Designing a nanobody against the putative regulatory protein DESAMIL20_588

An isoleucine on a strand of the bacterial putative regulatory protein DESAMIL20_588 offers a binder both a hydrophobic side chain and a backbone open to hydrogen bonding. Nearby helices and loops complete the site. All structures and outcomes described here come from computational prediction, and none has been measured at the bench.

Target sequence: MKICVNIGFGSIVNKERVIAILSPDSTPIKKLKDEFKNTGKIIDATKGKKTRAILITDSGHIIMSAIAPQTLAERINET

Starting nanobody: DVQLVESGGGLVQPGGSLRLSCAASESTISGLLMAWYRQGPGEQRELVAVINSRGYTYYADSVKGRFTISRDNAKNMVYLLMSNLRPEDTAVYYCNRYYGSPWGQGTQVTVSS

A model of the two together, with the target as the first chain:
Amino acid sequence: MKICVNIGFGSIVNKERVIAILSPDSTPIKKLKDEFKNTGKIIDATKGKKTRAILITDSGHIIMSAIAPQTLAERINET
Amino acid sequence: DVQLVESGGGLVQPGGSLRLSCAASESTISGLLMAWYRQGPGEQRELVAVINSRGYTYYADSVKGRFTISRDNAKNMVYLLMSNLRPEDTAVYYCNRYYGSPWGQGTQVTVSS
């Protein structure tokens, strides 16, 4: 599908909804989880593997992925 | 390949405003995640703002409330409106696909009294 991007382990995101791709090195995962705790807006797509990227969506969700930020950006910008 | 040319930089006093333009050619930028970056003297290049194909935006904390990224897909353009400029905003500003390469020449913004 042209608008869907694989973010690991069979999980897919609408690329038109992504507004940022952050590294967990620059943003502590614990702080993000605490801020979004009880909102229902945290999606873990890592299947327990190390989080390598955190996607921010225009709906206010954060999505954790085991795929590196550069790779996700390349997939999103595929034509 | 997409070709990107930045323009609109210049010398401005603190508190002033500038509007940067990014003209794309050879390919459309509609559908792409586009970004502005900047690199100050002796500094690493840093992300300033991102805009997705739907027009939603993300800003670095240092520029929130002062800068606005926008796009005009019909004209194949991306813009950065910079307001309330500070000496710390002095840098070469670059437009690119988010996480993209290679880099263009950029456009120099100098904020000085």
């Amino acid at each position: 599908m042209k608008i869907c991007v694989n973010i690991g382990f069979g999980s897919i995101v609408n690329k038109e909804r992504v507004i940022a791709i952050l590294s967990p090195d620059s943003t502590p995962i614990k702080k993000l989880k605490d801020e979004f705790k009880n909102t229902g807006k945290i999606i873990d797509a890592t299947k327990g593997k190390k989080t390598r990227a955190i996607l921010i969506t225009d709906s206010g969700h954060i999505i954790m992925s085991a795929i590196a930020p550069q790779t996700l950006a390349e997939r999103i910008n595929e034509t | 390949d997409v070709q990107l040319v930045e323009s609109g930089g210049g010398l401005v006093q603190p508190g002033g405003s500038l509007r940067l333009s990014c003209a794309a050619s050879e390919s459309t930028i509609s559908g792409l995640l586009m970004a502005w970056y900047r690199q100050g003297p002796g500094e690493q290049r840093e992300l300033v703002a991102v805009i997705n194909s739907r027009g939603y935006t993300y800003y670095a904390d240092s520029v929130k409330g002062r800068f606005t990224i926008s796009r005009d897909n019909a004209k194949n353009m991306v813009y950065l409106l910079m307001s309330n400029l500070r000496p710390e905003d002095t840098a070469v500003y670059y437009c690119n696909r988010y996480y993209g390469s290679p880099w263009g020449q950029g456009t120099q913004v100098t904020v000085s009294s």

Numbering runs sequentially along each chain and follows no antibody scheme. The isoleucine is target I21, which meets Y98 and Y99 in the binder's CDR3 loop. CDR2 lies against the target around E16 to A20, while CDR1 reaches the helical target residues I76 and N77. Each round edits the binder and is compared with the reference, the best design so far.

1. Y98D replaces a CDR3 tyrosine that rests against target A20 and I21, hydrogen bonds to the I21 backbone and bonds through its own backbone to target N77. The edit is predicted to weaken binding. The variant cannot be placed reliably, but a short, charged side chain probably suits this nonpolar patch poorly.

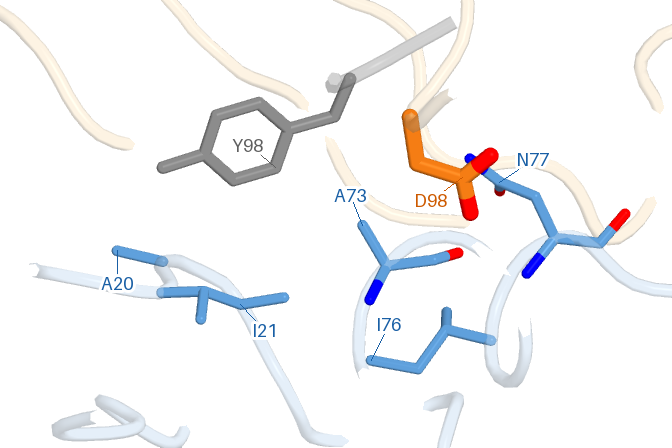
Y98D overlaid on the earlier pose, with the old side chain gray, the new one orange and target A20, I21, A73, I76 and N77 blue. These views use one predicted model apiece and draw its polar contacts as dashes; the text goes by what most predictions agree on, which may be fewer bonds.

2. L32S, R54K and T57F arrive together. Binder L32 touches target N77, R54 lies by target E16 and R17 and forms a salt bridge with D58, and T57 grazes target I19. Predicted binding weakens. With no dependable pose, the loss cannot be traced to any one edit.

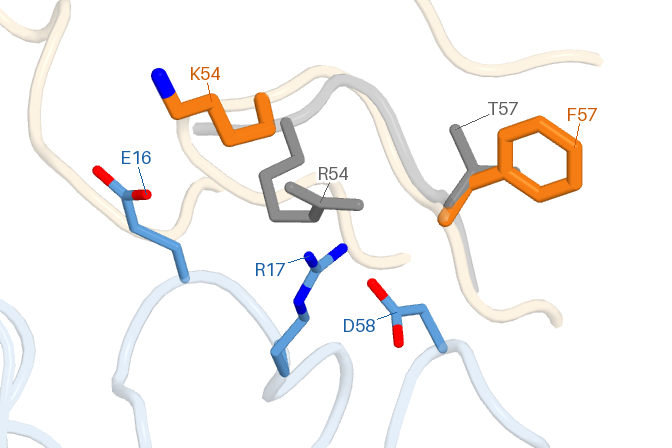
R54K and T57F, with target E16, R17 and D58.

3. R97T changes a CDR3 arginine that only brushes target N77. The variant is expected to bind more weakly, and its placement is uncertain. So marginal a contact does not explain the result; the arginine may instead support the loop's shape.

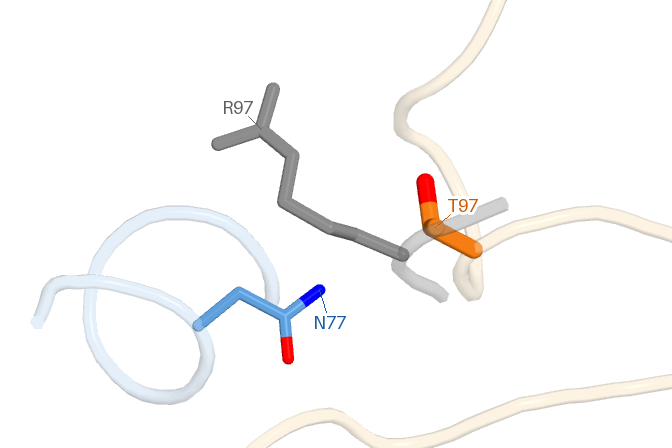
R97T beside target N77.

4. N52R, R97P and Y98E alter both of those CDR3 positions and a CDR2 asparagine, which touches target I19 and hydrogen bonds to the backbone of E16 and V18. Computed binding is far weaker, and no trustworthy pose emerges. Crowding at 52, a constrained backbone at 97 and charge at 98 could each contribute.

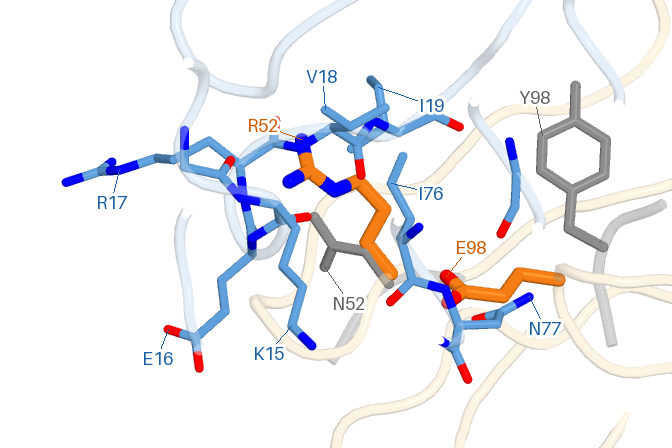
N52R and Y98E overlaid on the earlier pose, near target E16, V18, I19, I76 and N77.

5. Y56G removes a CDR2 ring lying against target I19 and D58. This is predicted to strengthen binding, and the variant becomes the reference. Glycine scarcely reaches either residue, but binder N52 gains a hydrogen bond to target D58, and binder L33 meets target V18. Losing the ring may let its neighbours settle closer.

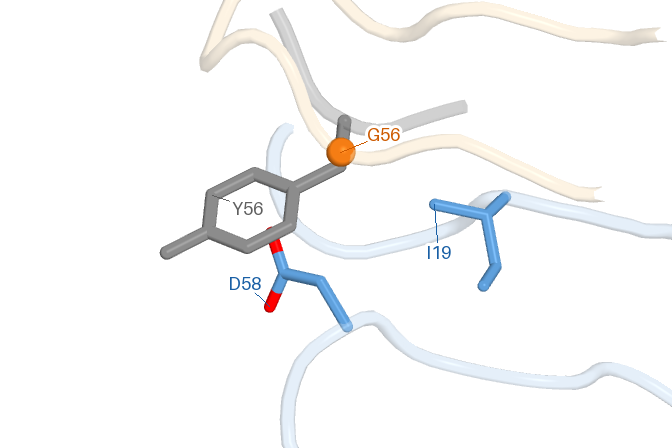
Y56G with target I19 and D58.

6. Y58W enlarges a CDR2 aromatic residue that covers target I19, A20, L22 and I56. Modelled binding falls sharply. The new contacts are uncertain, although the indole may be too bulky for this hydrophobic surface.

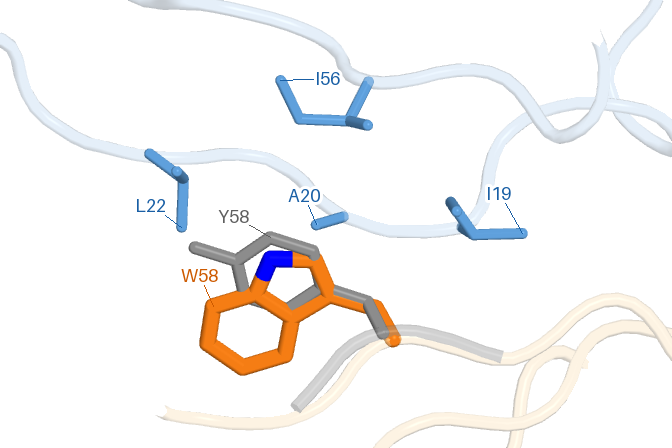
Y58W with target I19, A20, L22 and I56.

7. Y99F takes the hydroxyl from a tyrosine that contacts target I21, P69, Q70 and A73 and hydrogen bonds to the I21 backbone. The prediction is weaker binding. Phenylalanine keeps the packing but loses that bond, along with one from its own backbone to Q70, suggesting that the hydroxyl helps anchor the loop.

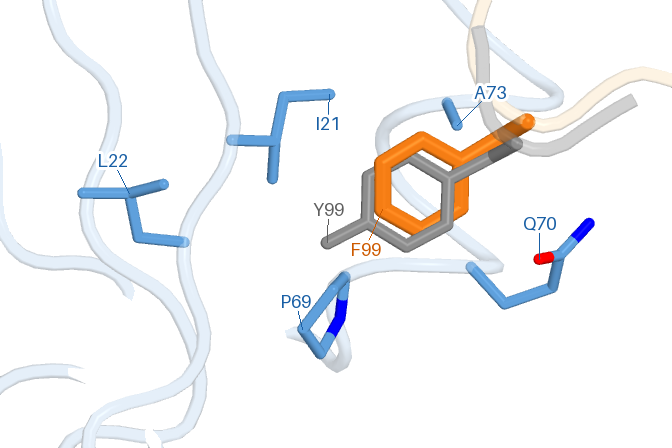
Y99F among target I21, P69, Q70 and A73.

8. Y58H puts a smaller, more polar ring where tyrosine spans target I19, A20, L22 and I56. Binding is predicted to weaken. Histidine retains I19 and A20 but misses L22 and I56, so reduced hydrophobic coverage is a likely cause.

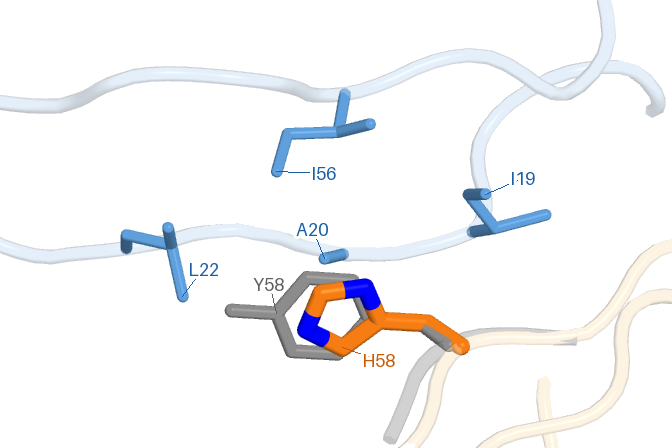
Y58H with target I19, A20, L22 and I56.

9. Y98H exchanges the tyrosine that sits on target A20 and I21 and bonds to the I21 backbone. Predicted binding strengthens, and the edit joins Y56G in the reference. Histidine preserves those interactions, though the backbone bond to target N77 goes. Binder L33 shifts from target V18 to I19, binder V50 shifts from I19 to A20, and binder N52 releases target D58. A compact ring that still hydrogen bonds may fit the strand better.

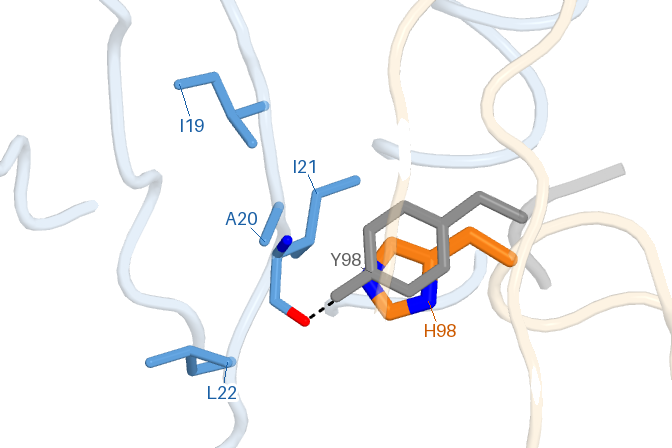
Y98H along target I19, A20, I21 and L22.

10. N52T, R54K and Y99D change the asparagine bonded to the target backbone at E16 and V18, the arginine against E16, and the tyrosine bridging target I21 and the nearby helix. Together they are predicted to weaken binding greatly. The pose is unresolved; lost hydrogen bonds and lost ring packing are plausible causes that cannot be separated.

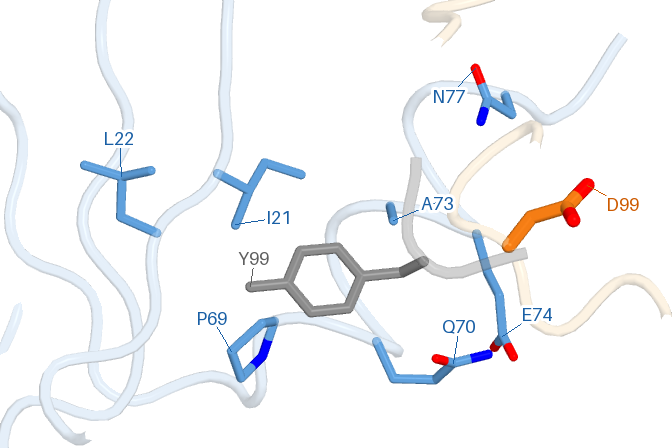
Y99D overlaid on the earlier pose, near target I21, P69, Q70 and A73.

11. L32N swaps a CDR1 leucine touching target N77 for a polar residue of similar size. Computed binding is essentially unchanged, and the reference stands. Asparagine makes the same contact, which apparently does not require a hydrophobic side chain.

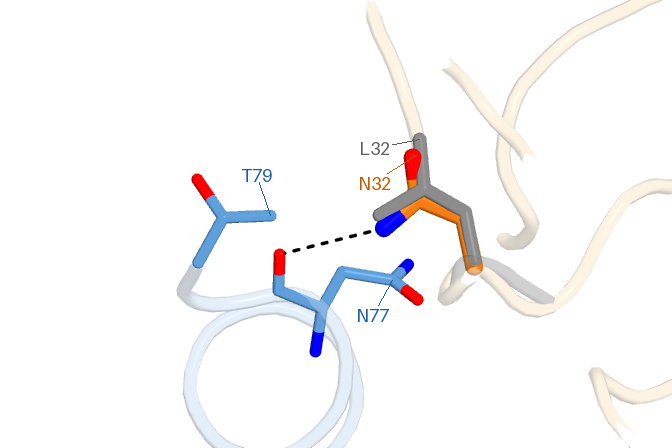
L32N near target N77 and T79.

12. T28S, G31T and L32N all fall in CDR1, where T28 has no persistent target contact, G31 skims target N77 and L32 rests against it. The combination is predicted to strengthen binding, and all three edits enter the reference. Their own contacts are unchanged, but binder L33 now also reaches target V18 and I21. Since L32N alone is neutral, the other edits or the combination may reposition the loop.

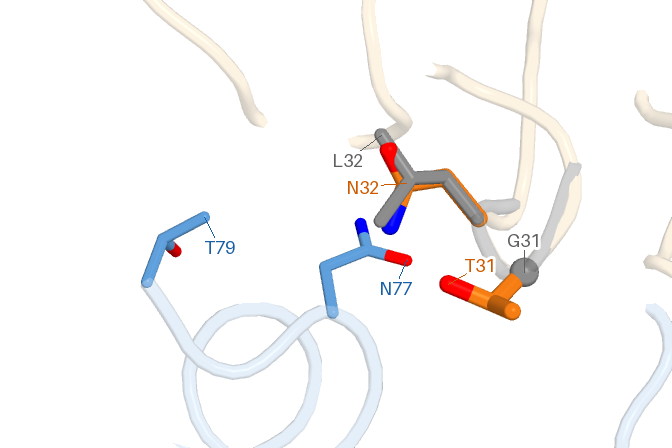
L32N and G31T near target N77 and T79.

13. H98A truncates the histidine that lies on target A20 and I21 and bonds to the I21 backbone. Much weaker binding is predicted. No reliable pose is available, but a methyl group cannot make that hydrogen bond and probably leaves a gap.

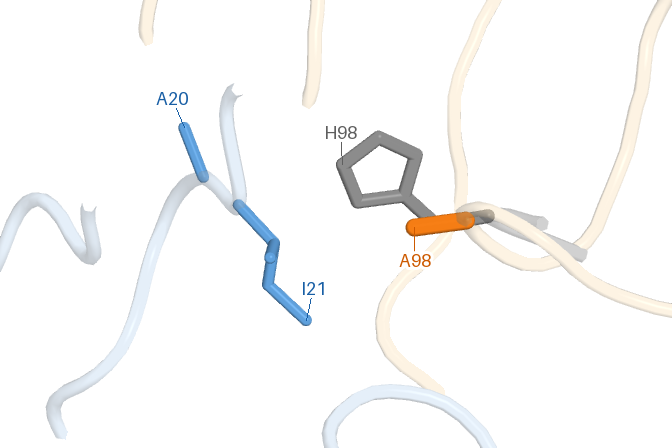
H98A beside target A20 and I21.

14. N32L, Y58F and H98D alter residues that respectively touch target N77, the A20, L22 and I56 patch, and the strand at A20 and I21. Expected binding drops steeply, and the nanobody shifts position. L32 and D98 have no lasting contacts, binder L33 leaves target V18, I19 and I21, and F58 meets target F36, I56, G60 and I62. Binder Y37 also reaches target T27. Aspartate at 98 is a suspect given round 1, although it is not isolated here.

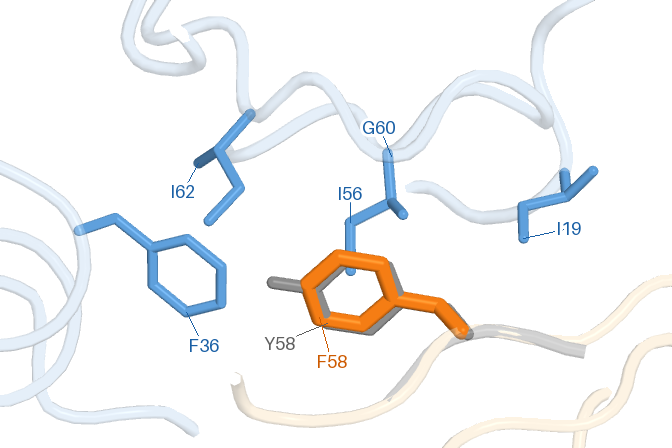
Y58F, with the old binder overlaid on the new pose, near target I19, F36, I56, G60 and I62.

15. L33A shortens a CDR1 leucine that nestles among target V18, I19, I21 and I76 and bonds through its backbone to N77. The edit is predicted to weaken binding severely. Alanine holds no steady contact and binder N32 loses target N77, although binder Y99 regains its backbone bond to target Q70. The leucine appears to be a central hydrophobic anchor.

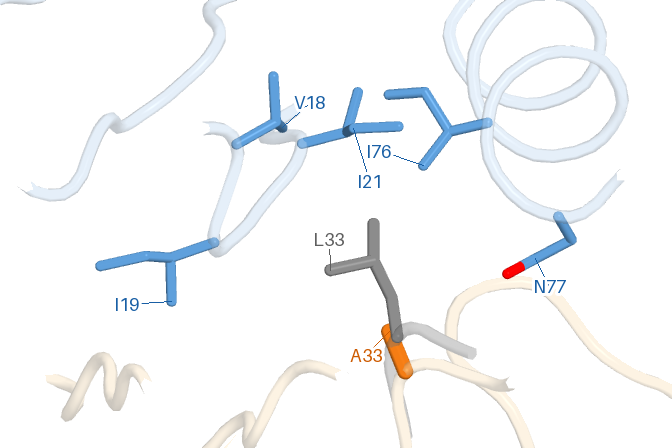
L33A among target V18, I19, I21, I76 and N77.

16. Y99R substitutes a flexible, charged chain for the ring against target I21, P69, Q70 and A73. Modelled binding declines. Arginine keeps the bond to the I21 backbone and all the packing except at Q70, while the binder backbone gains bonds from 99 to target Q70 and from 98 to target N77. These seemingly cannot compensate for losing a rigid aromatic face.

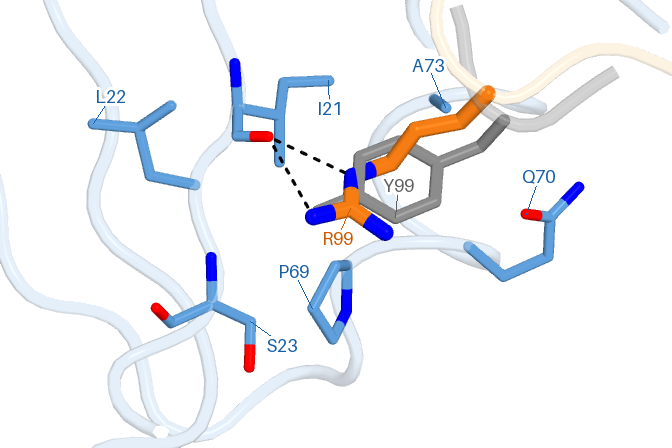
Y99R with target I21, P69, Q70 and A73.

17. Y99N places a small amide where the same tyrosine links target I21 to P69, Q70 and A73. The variant is computed to bind less well. Asparagine still bonds to the I21 backbone and touches the helix, but no longer packs against I21, implying that the hydrogen bond alone is insufficient.

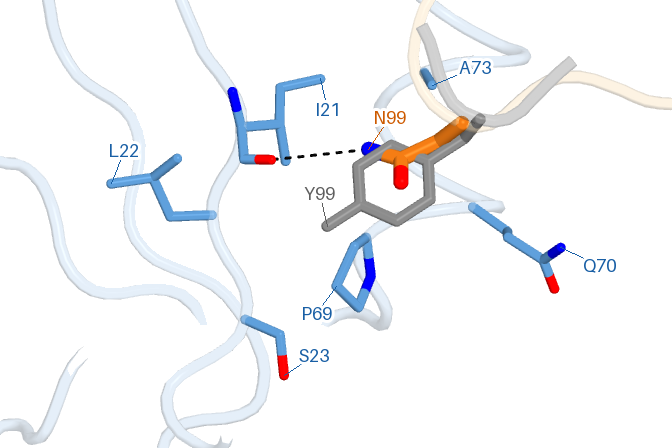
Y99N with target I21, P69, Q70 and A73.

18. N52T, T57I and Y99F change the asparagine bonded to target E16 and V18, the threonine at the edge of target I19, and the tyrosine bonded to I21. Predicted binding is far weaker, with no settled pose. Y99F alone costs less on an earlier reference, so the CDR2 edits may add to the loss.

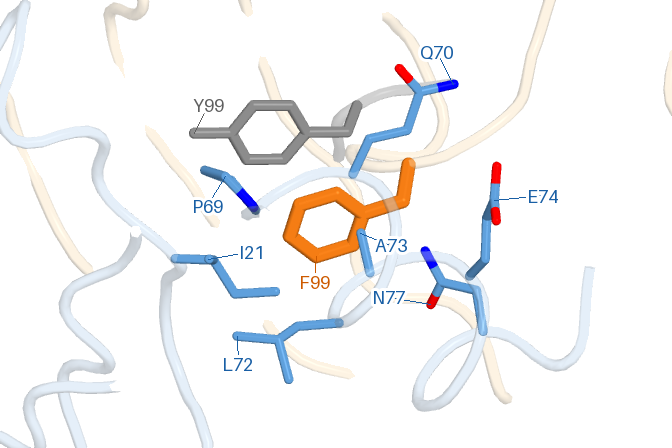
Y99F overlaid on the earlier pose, near target I21, P69, Q70, A73 and N77.

19. H98F sets a nonpolar ring in place of the histidine that contacts target A20 and I21 and bonds to the I21 backbone. A large loss of binding is predicted. Phenylalanine keeps the packing and gains a backbone bond to target N77, but lacks the bond to I21. Binder L33 also loses target I21, and CDR2 contacts rearrange. Because tyrosine and histidine both make the missing bond, its absence is the likeliest explanation.

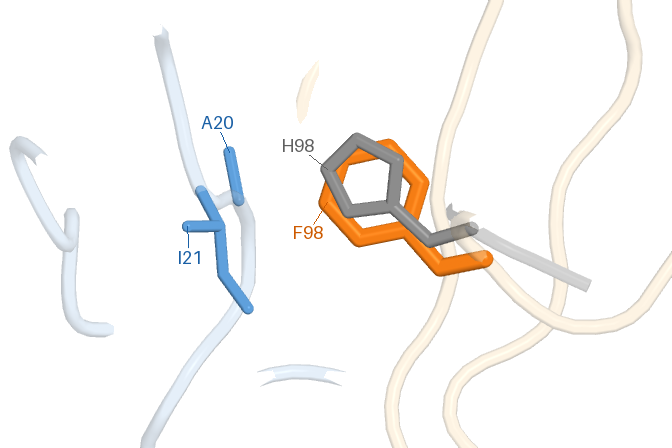
H98F beside target A20 and I21.

The best design is the reference from round 12, carrying T28S, G31T, L32N, Y56G and Y98H. It is predicted to bind far more strongly than the starting nanobody. Its interface is modelled with confidence and includes a salt bridge from binder framework D61 to target K31.

Final nanobody: DVQLVESGGGLVQPGGSLRLSCAASESSISTNLMAWYRQGPGEQRELVAVINSRGGTYYADSVKGRFTISRDNAKNMVYLLMSNLRPEDTAVYYCNRHYGSPWGQGTQVTVSS

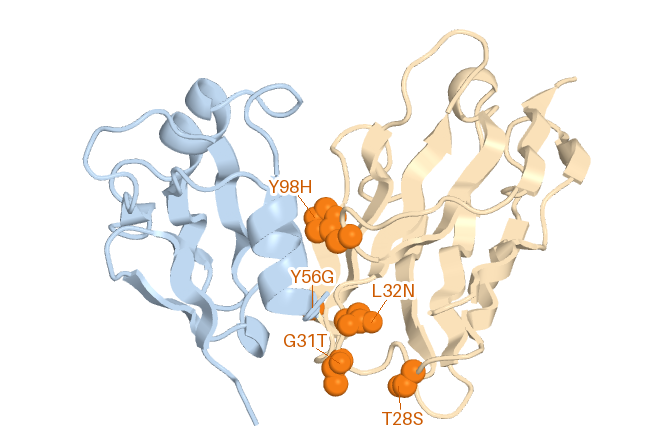
The final complex, with the target pale blue, the binder pale orange and side chains that differ from the start as orange spheres.

The predictions favor a binder that covers the hydrophobic surface around target I21 while hydrogen bonding to its backbone. Binder position 98 does best with a ring able to make that bond, histidine ahead of tyrosine. Position 99 prefers tyrosine, which combines the bond with broad packing. Leucine at 33 and tyrosine at 58 supply hydrophobic coverage, and glycine is preferred to tyrosine at 56. In CDR1, S28, T31 and N32 are favored as a set. R97 is worth retaining, and probably so is the backbone-bonding N52, although it is never edited alone. The predictions argue against truncating 33, placing tryptophan or histidine at 58, putting alanine, aspartate or phenylalanine at 98, and giving up either the ring or the hydroxyl at 99.